A tryptophan stood out on the face of our target, with a tyrosine, an isoleucine and a valine continuing along its helix and charged residues on either side. The target was a Suppressor of forked domain-containing protein from Protostomia.

Its sequence was: MSAGSNAGGVLPPEQIGYIPDKLKKADKRIEAFPYDTEAWSVLIRDAQMKPIEIARQVYERLVTQFPNAGKYWRIYIEQEVYSAIFH

We began with this minibinder of 93 residues: SKEKRKLLKRLIKLLRRLIKSFRRQMERAKDEEEKEEIIRIFREFAEEVQRALRYKSKVSDPSIRRLLRELRKLLDELDEIIEEAEKKRKKHD

Predicted starting complex, target first:
């Protein structure tokens, strides 16, 4: 359902940067529904494309919200290990 | 190398938080299924970091080597508390 959606076909002028708008929408969903894993997926995918110095804030929020979710801890720690050891 | 030292220090701090988090989660776990899941998650994490550290053992910079040694000690600590928790869980059957 995420691939080939109409979101990319027609964009209002105020949504020139659809990636930032998608992040804003996901953030608002999380504010209203803190356990919305679909919205969190949007933030995580974006964070994985950024340097750890920027992404860390998202990962900290993620593991604070889901402290027992090993997959989220793993994403966070893998990025820190990669940056610290292979950078 | 200053950046690497900074990142390693952050990783050390994060690992300490993880050890504390593990202990709290085990204390608060409601049943054996939840305890087993917590142990699995943290063991997988410890193994991933240990694998990455084995690759780094060739580093000759003394300040980086010291930080890697401290990180290794924390991983050993984590392994020990996971093993102790698994022993207690199985004895408590």
């Amino acid at each position: 359902m995420s691939a080939g959606s109409n979101a990319g076909g027609v964009l209002p002028p105020e949504q020139i940067g659809y990636i930032p708008d998608k992040l804003k929408k996901a953030d608002k969903r999380i504010e209203a529904f803190p356990y919305d894993t679909e919205a969190w997926s949007v933030l995580i995918r974006d964070a994985q494309m950024k340097p750890i110095e920027i992404a860390r804030q998202v990962y900290e929020r993620l593991v604070t919200q889901f402290p027992n979710a090993g997959k989220y801890w793993r994403i966070y720690i893998e990025q820190e290990v990669y940056s610290a050891i292979f950078h | 190398s200053k950046e690497k030292r900074k990142l390693l220090k952050r990783l050390i701090k994060l690992l300490r938080r993880l050890i504390k988090s593990f202990r709290r989660q085990m204390e608060r776990a409601k049943d054996e299924e939840e305890k087993e899941e917590i142990i699995r998650i943290f063991r997988e994490f410890a193994e991933e970091v240990q694998r990455a550290l084995r690759y780094k053992s060739k580093v000759s910079d003394p300040s980086i080597r010291r930080l890697l040694r401290e990180l290794r000690k924390l991983l050993d600590e984590l392994d020990e508390i996971i093993e102790e928790a698994e022993k207690k869980r199985k004895k408590h059957d």

Every structure and change in binding here came from computation, and none was measured in the lab.

Two binder helices met the target. The first laid Leu14 and Leu18 against that tryptophan, Trp73, while the second ran from the target's Gly70 to its Phe86. Each variant was made from the running best, and its swaps were carried forward only if it did better.

Swapping the binder's lysine 56 to glutamate left the predicted grip about as it was. Lys56, in the loop after the second helix, had rested on the target's Ile85 and hydrogen-bonded to its backbone. Glutamate kept only the packing, which suggested the bond added little.

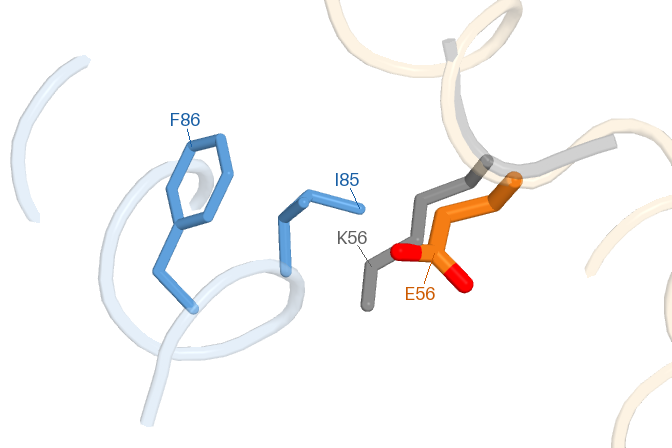
Lysine 56 to glutamate, with the old side chain in gray, the new one in orange, and the target's Ile85 and Phe86 in blue. Throughout, dashed lines are the polar contacts of just the one model drawn; the text follows the consensus of the predictions, so the two can differ.

Phenylalanine 45 to aspartate seemed to diminish the computed affinity. Phe45, on the second helix, had lain against the target's Ile77, and the variant could not be placed reliably. A small, charged side chain was probably a poor partner for that greasy surface.

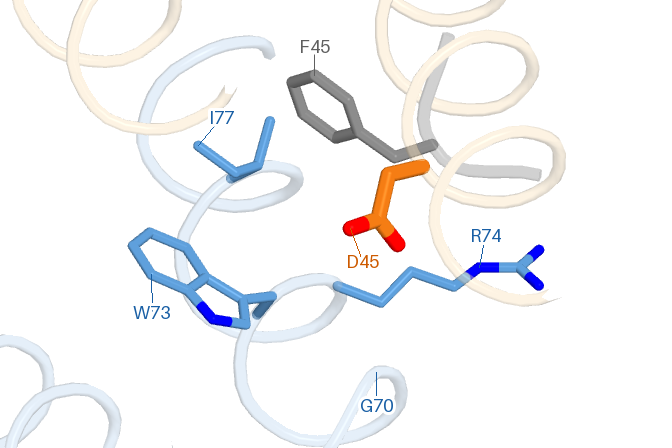
Phenylalanine 45 to aspartate, overlaid on the earlier pose beside the target's Trp73, Arg74 and Ile77.

With leucine 14 to isoleucine, binding was expected to be weaker than the running best's. Leu14 had nestled among the target's Trp73, Tyr76 and Ile77, and no dependable arrangement emerged without it. Both side chains are hydrophobic and equal in size, so isoleucine's branch near the backbone may have spoiled the fit or the helix.

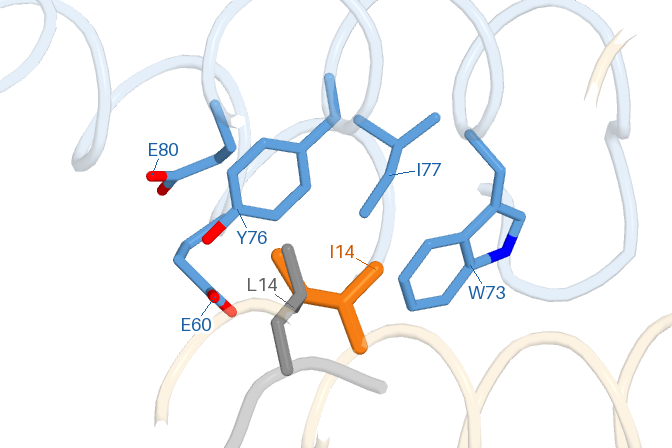
Leucine 14 to isoleucine, among the target's Trp73, Tyr76 and Ile77.

When the swap was phenylalanine 45 to tyrosine, modelled recognition of the target deteriorated. The ring that had covered the target's Ile77 gained only a hydroxyl, yet the binder's position became uncertain. As with aspartate, a polar group may have been unwelcome there.

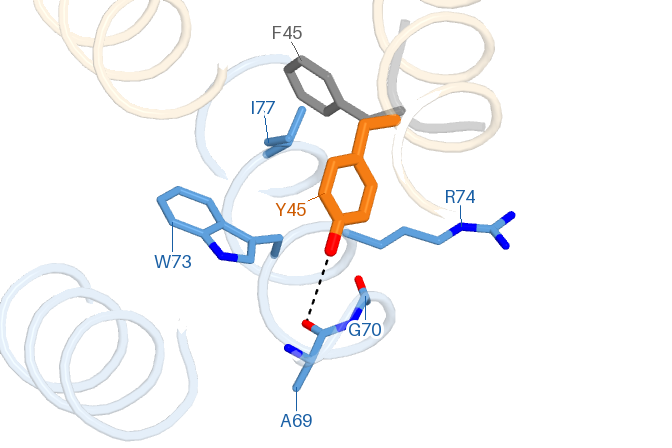
Phenylalanine 45 to tyrosine, near the target's Gly70, Trp73 and Ile77.

Changing leucine 7 to methionine kept the predicted hold much the same. On the first helix, methionine preserved leucine's contacts with the target's Ser83 and Ala84 and also reached His87, to no evident benefit. The starting design remained the running best.

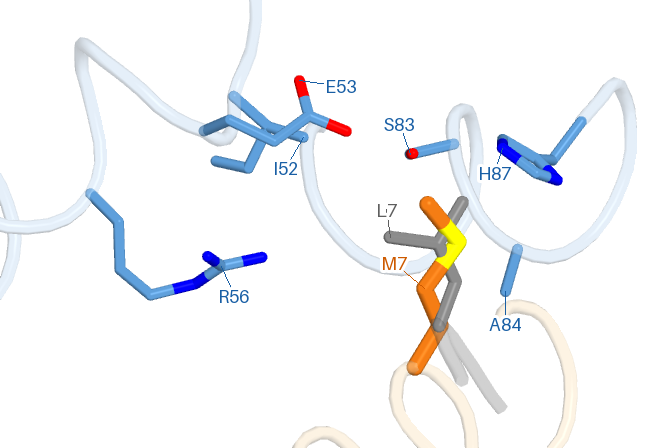
Leucine 7 to methionine, beside the target's Ser83, Ala84 and His87.

Arginine 10 to glutamine appeared to enhance the modelled affinity. Arg10, on the first helix, had pressed one positive charge against another, the target's Arg56. Glutamine kept the packing and offered a hydrogen bond, plausibly turning repulsion into attraction. The target's Ala84 also gained a backbone hydrogen bond from the binder's Lys4 and contact with its Leu11. Gln10 was carried forward.

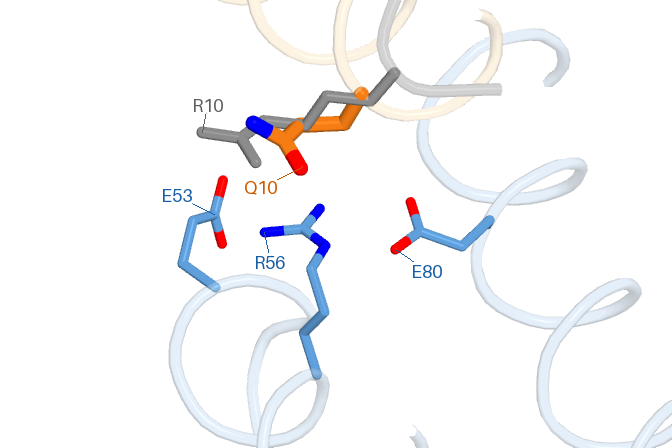
Arginine 10 to glutamine, with the target's Glu53, Arg56 and Glu80.

For alanine 52 to tryptophan, expected binding was far weaker than the running best's. Ala52, on the second helix, had tucked against the target's Ile85 and Phe86, whereas tryptophan met Val81 and Ile85. Among several changes elsewhere, the binder's Phe45 left the target's Trp73, and the new contacts with Ala84 vanished. The large ring probably disturbed a close fit.

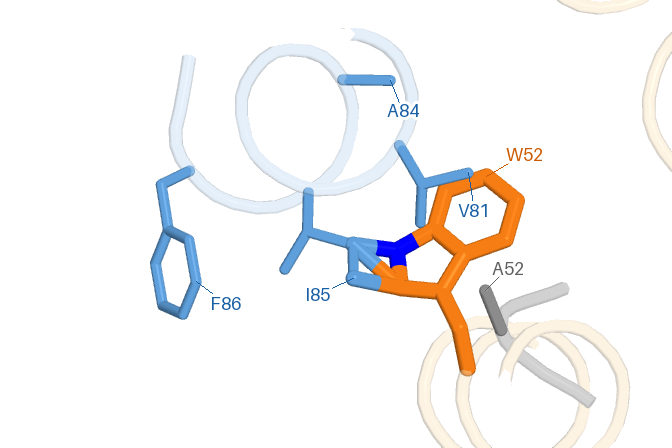
Alanine 52 to tryptophan, by the target's Val81, Ile85 and Phe86.

Once leucine 14 to asparagine and phenylalanine 45 to tryptophan were made together, predicted recognition deteriorated sharply. Both original residues had touched the target's Ile77, and the variant had no trustworthy placement. Added polarity, added bulk or both could have been responsible.

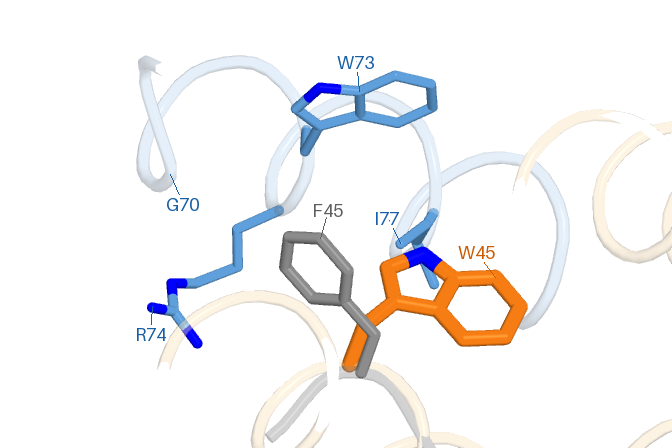
Phenylalanine 45 to tryptophan, from the paired swap, overlaid on the earlier pose near the target's Trp73, Arg74 and Ile77.

The binder was altered by glutamine 25 to arginine, and its computed grip loosened greatly. Gln25, on the first helix, had hydrogen-bonded to the backbone of the target's Pro67. Arginine lay against Pro67 and Asn68 without that bond, and distant contacts with the target's Ala84 and Phe86 also went. This target loop may have needed a shorter, neutral partner.

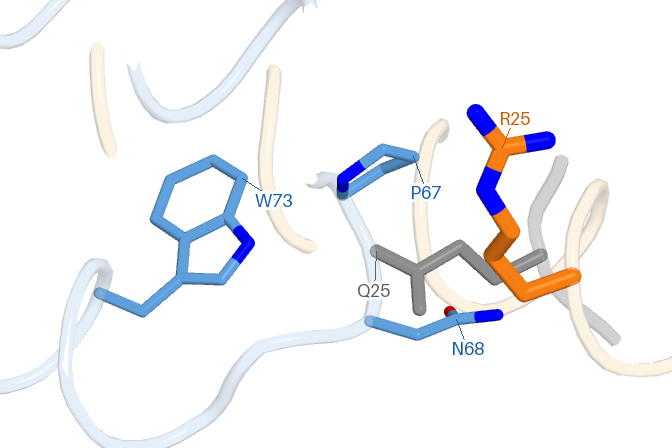
Glutamine 25 to arginine, at the target's Pro67 and Asn68.

Glutamate 48 to leucine seemed to raise the predicted affinity. Glu48, on the second helix, had formed a salt bridge with the target's Arg74 at the start, but in the running best it merely sat near the like charge of Glu78. Leucine settled against the target's Ile77, Glu78 and Val81, probably removing repulsion while covering more hydrophobic surface. Leu48 joined Gln10 in the running best.

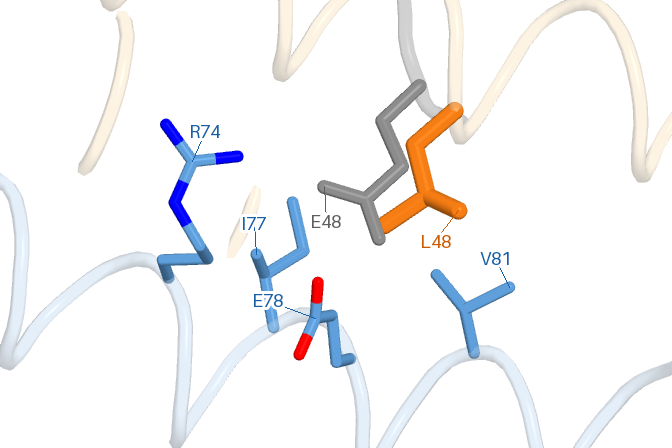
Glutamate 48 to leucine, facing the target's Ile77, Glu78 and Val81.

With glutamine 10 to arginine, binding was expected to fall below the running best's. The hydrogen bond to the target's Arg56 disappeared and the two positive charges were neighbours again, supporting our earlier reading. Gln10 stayed.

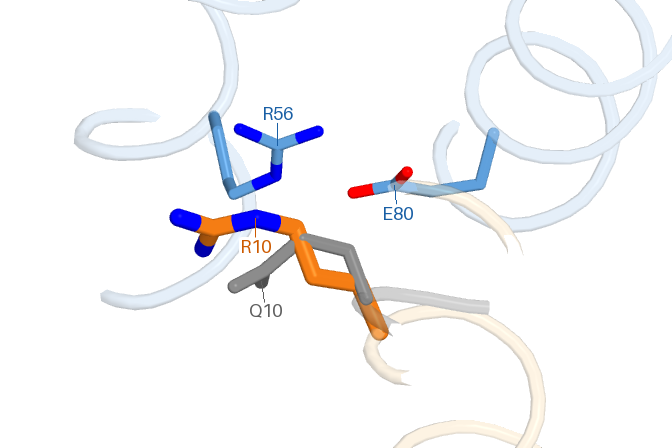
Glutamine 10 to arginine, next to the target's Arg56 and Glu80.

When leucine 18 to glutamine came with glutamine 25 to asparagine, modelled recognition became far poorer. Leu18 had covered the target's Trp73 and Ile77, and Gln25 had bonded to its Pro67 backbone. The variant's position was too uncertain to read. Lost hydrophobic cover and shortened reach were both plausible causes.

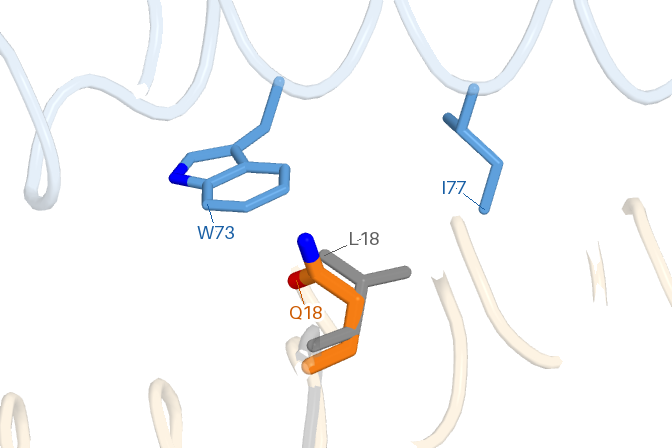
Leucine 18 to glutamine, from the paired swap, overlaid on the earlier pose by the target's Trp73 and Ile77.

Swapping lysine 4 to glutamine left the computed grip essentially unchanged. Lys4, early in the first helix, by now only grazed the target's Ser83, Ala84 and His87. Glutamine hydrogen-bonded to the Ala84 backbone, but at this edge water may have served equally well. Lys4 stayed.

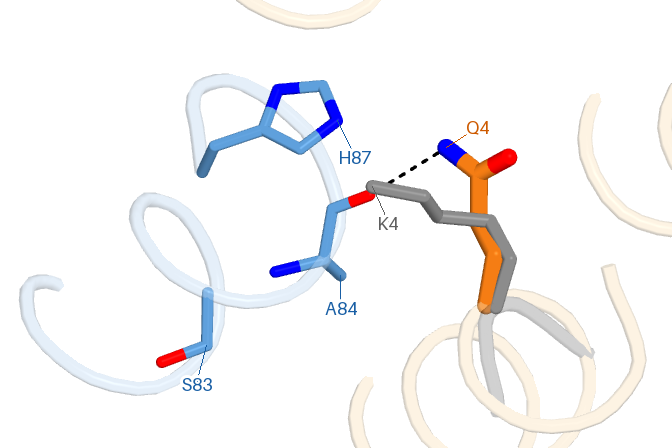
Lysine 4 to glutamine, near the target's Ser83, Ala84 and His87.

Serine 21 to proline appeared to lower the predicted affinity. Ser21 had brushed the target's Pro67 and Trp73, and proline just skimmed Asn68. The binder shifted, its Gln10 trading packing on the target's Arg56 for hydrogen bonds to Tyr76 and Glu80. Proline lacks a backbone amide hydrogen and may have distorted the first helix.

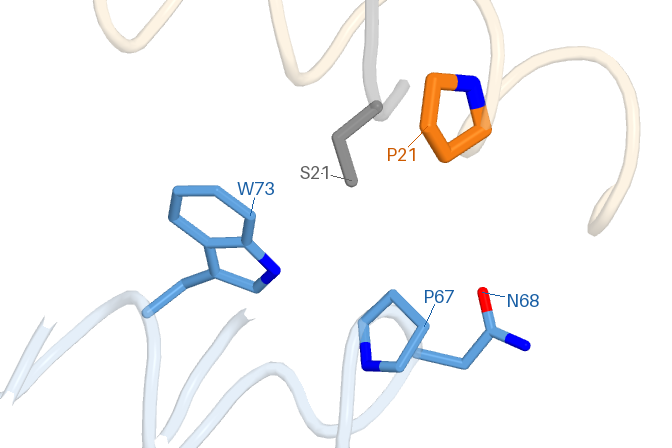
Serine 21 to proline, with the target's Pro67, Asn68 and Trp73.

For leucine 7 to arginine, expected binding was stronger than the running best's. Arginine kept leucine's contacts with the target's Ser83 and Ala84, reached Ile52, formed a salt bridge with Glu53 and hydrogen-bonded to the Ser83 backbone. Since methionine had made little difference earlier, the charged tip probably mattered more than length alone. Arg7 was carried forward.

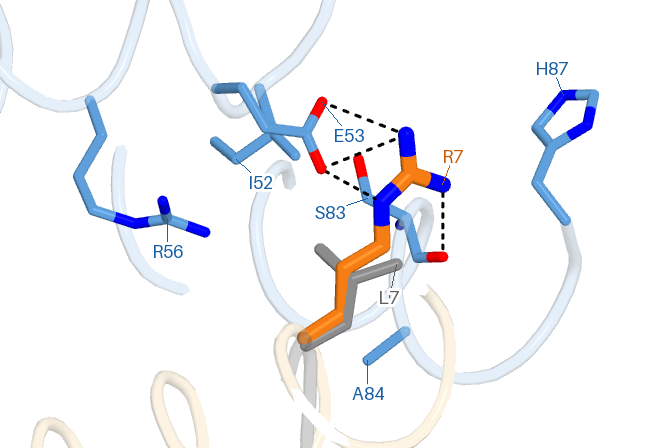
Leucine 7 to arginine, among the target's Ile52, Glu53, Ser83 and Ala84.

After leucine 18 to methionine, computed recognition declined. Methionine touched the target's Trp73 and Ile77 just as leucine had, so the local contacts did not explain the result. Farther away, the binder's Arg7 lost the target's Ile52, and its Lys56 lost Ile85.

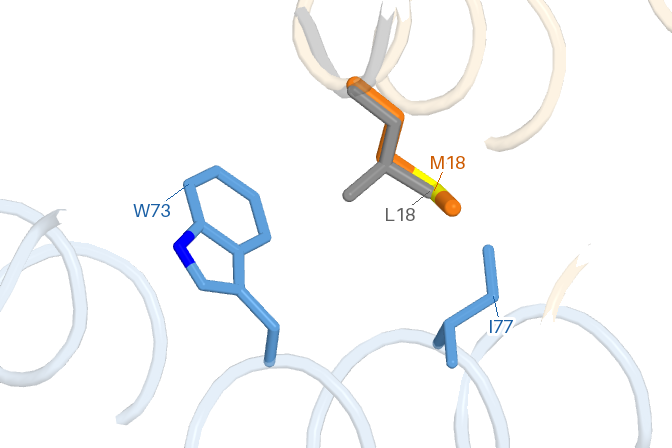
Leucine 18 to methionine, against the target's Trp73 and Ile77.

The binder took leucine 18 to phenylalanine together with serine 21 to histidine, and its predicted grip tightened. Phe18 kept the contacts with the target's Trp73 and Ile77, now through an aromatic ring. Where serine had hardly reached, His21 rested on the target's Pro67 and hydrogen-bonded to its backbone and to Asn68. The binder's Leu15 and Phe22 gained contacts, while Leu8, Phe45 and Ala52 gave some up. Neither swap could be credited alone, and both were kept.

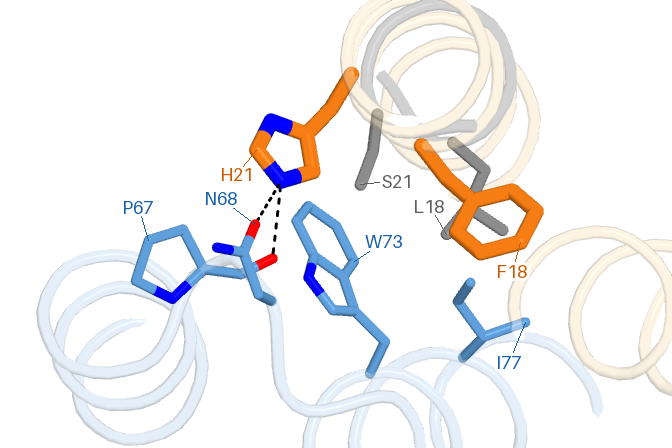
Leucine 18 to phenylalanine and serine 21 to histidine, by the target's Pro67, Asn68, Trp73 and Ile77.

Tyrosine 55 to arginine seemed to diminish the modelled affinity greatly. Tyr55, at the end of the second helix, had covered the target's Ile85 and Phe86, and arginine held only Phe86. Among other rearrangements, the binder's His21 and Phe22 lost their links to the target's Asn68. A flexible, charged chain was probably a poor substitute for a ring on this hydrophobic pair.

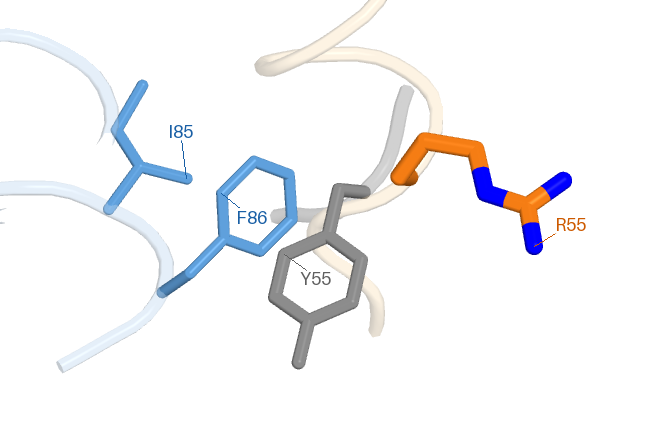
Tyrosine 55 to arginine, beside the target's Ile85 and Phe86.

With glutamate 3 to aspartate and tyrosine 55 to asparagine, binding was expected to be weaker than the running best's. Glu3, on the first helix, had sat near the like charge of the target's Glu53, while aspartate made no lasting contact. Asn55 kept the target's Phe86 but lost Ile85, as arginine had. That shared loss pointed toward position 55, though the swaps were not separated.

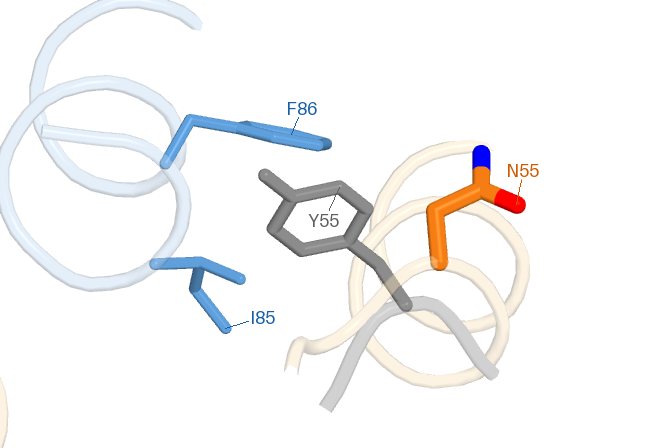
Tyrosine 55 to asparagine, from the paired swap, beside the target's Ile85 and Phe86.

The overall best carried leucine 7 to arginine, arginine 10 to glutamine, leucine 18 to phenylalanine, serine 21 to histidine and glutamate 48 to leucine. It was predicted to bind far better than the start, with a confidently modelled interface.

Its sequence was: SKEKRKRLKQLIKLLRRFIKHFRRQMERAKDEEEKEEIIRIFREFAELVQRALRYKSKVSDPSIRRLLRELRKLLDELDEIIEEAEKKRKKHD

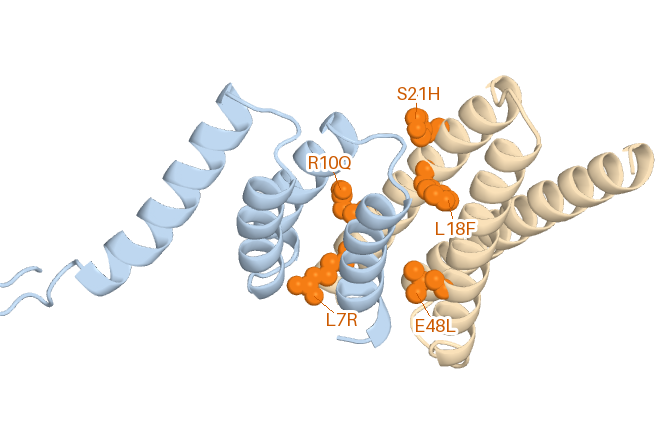
The whole final complex, with the target in pale blue, the binder in pale orange and the changed side chains as orange spheres.

So what did this target want? The predictions favored closely fitted hydrophobic cover over its Trp73, Ile77 and Val81: leucines at binder positions 14 and 48, phenylalanine at 45, and phenylalanine at 18 paired with histidine at 21. At one end, they favored hydrogen-bond donors, His21 and Gln25, beside the target's Pro67 and Asn68. At the other, they favored a small Ala52 and an aromatic Tyr55 by its Ile85 and Phe86.

Along the charged rim, they favored Arg7 opposite the target's Glu53 and neutral Gln10 opposite its Arg56. The binder's Arg17 and Glu44 also formed salt bridges with the target's Glu60 and Arg74, though neither was tested. The predictions argued against like charges facing the target at positions 10 and 48, polar or reshaped side chains at 14 and 45, methionine at 18, proline at 21, arginine at 25 or 55, and bulk at 52.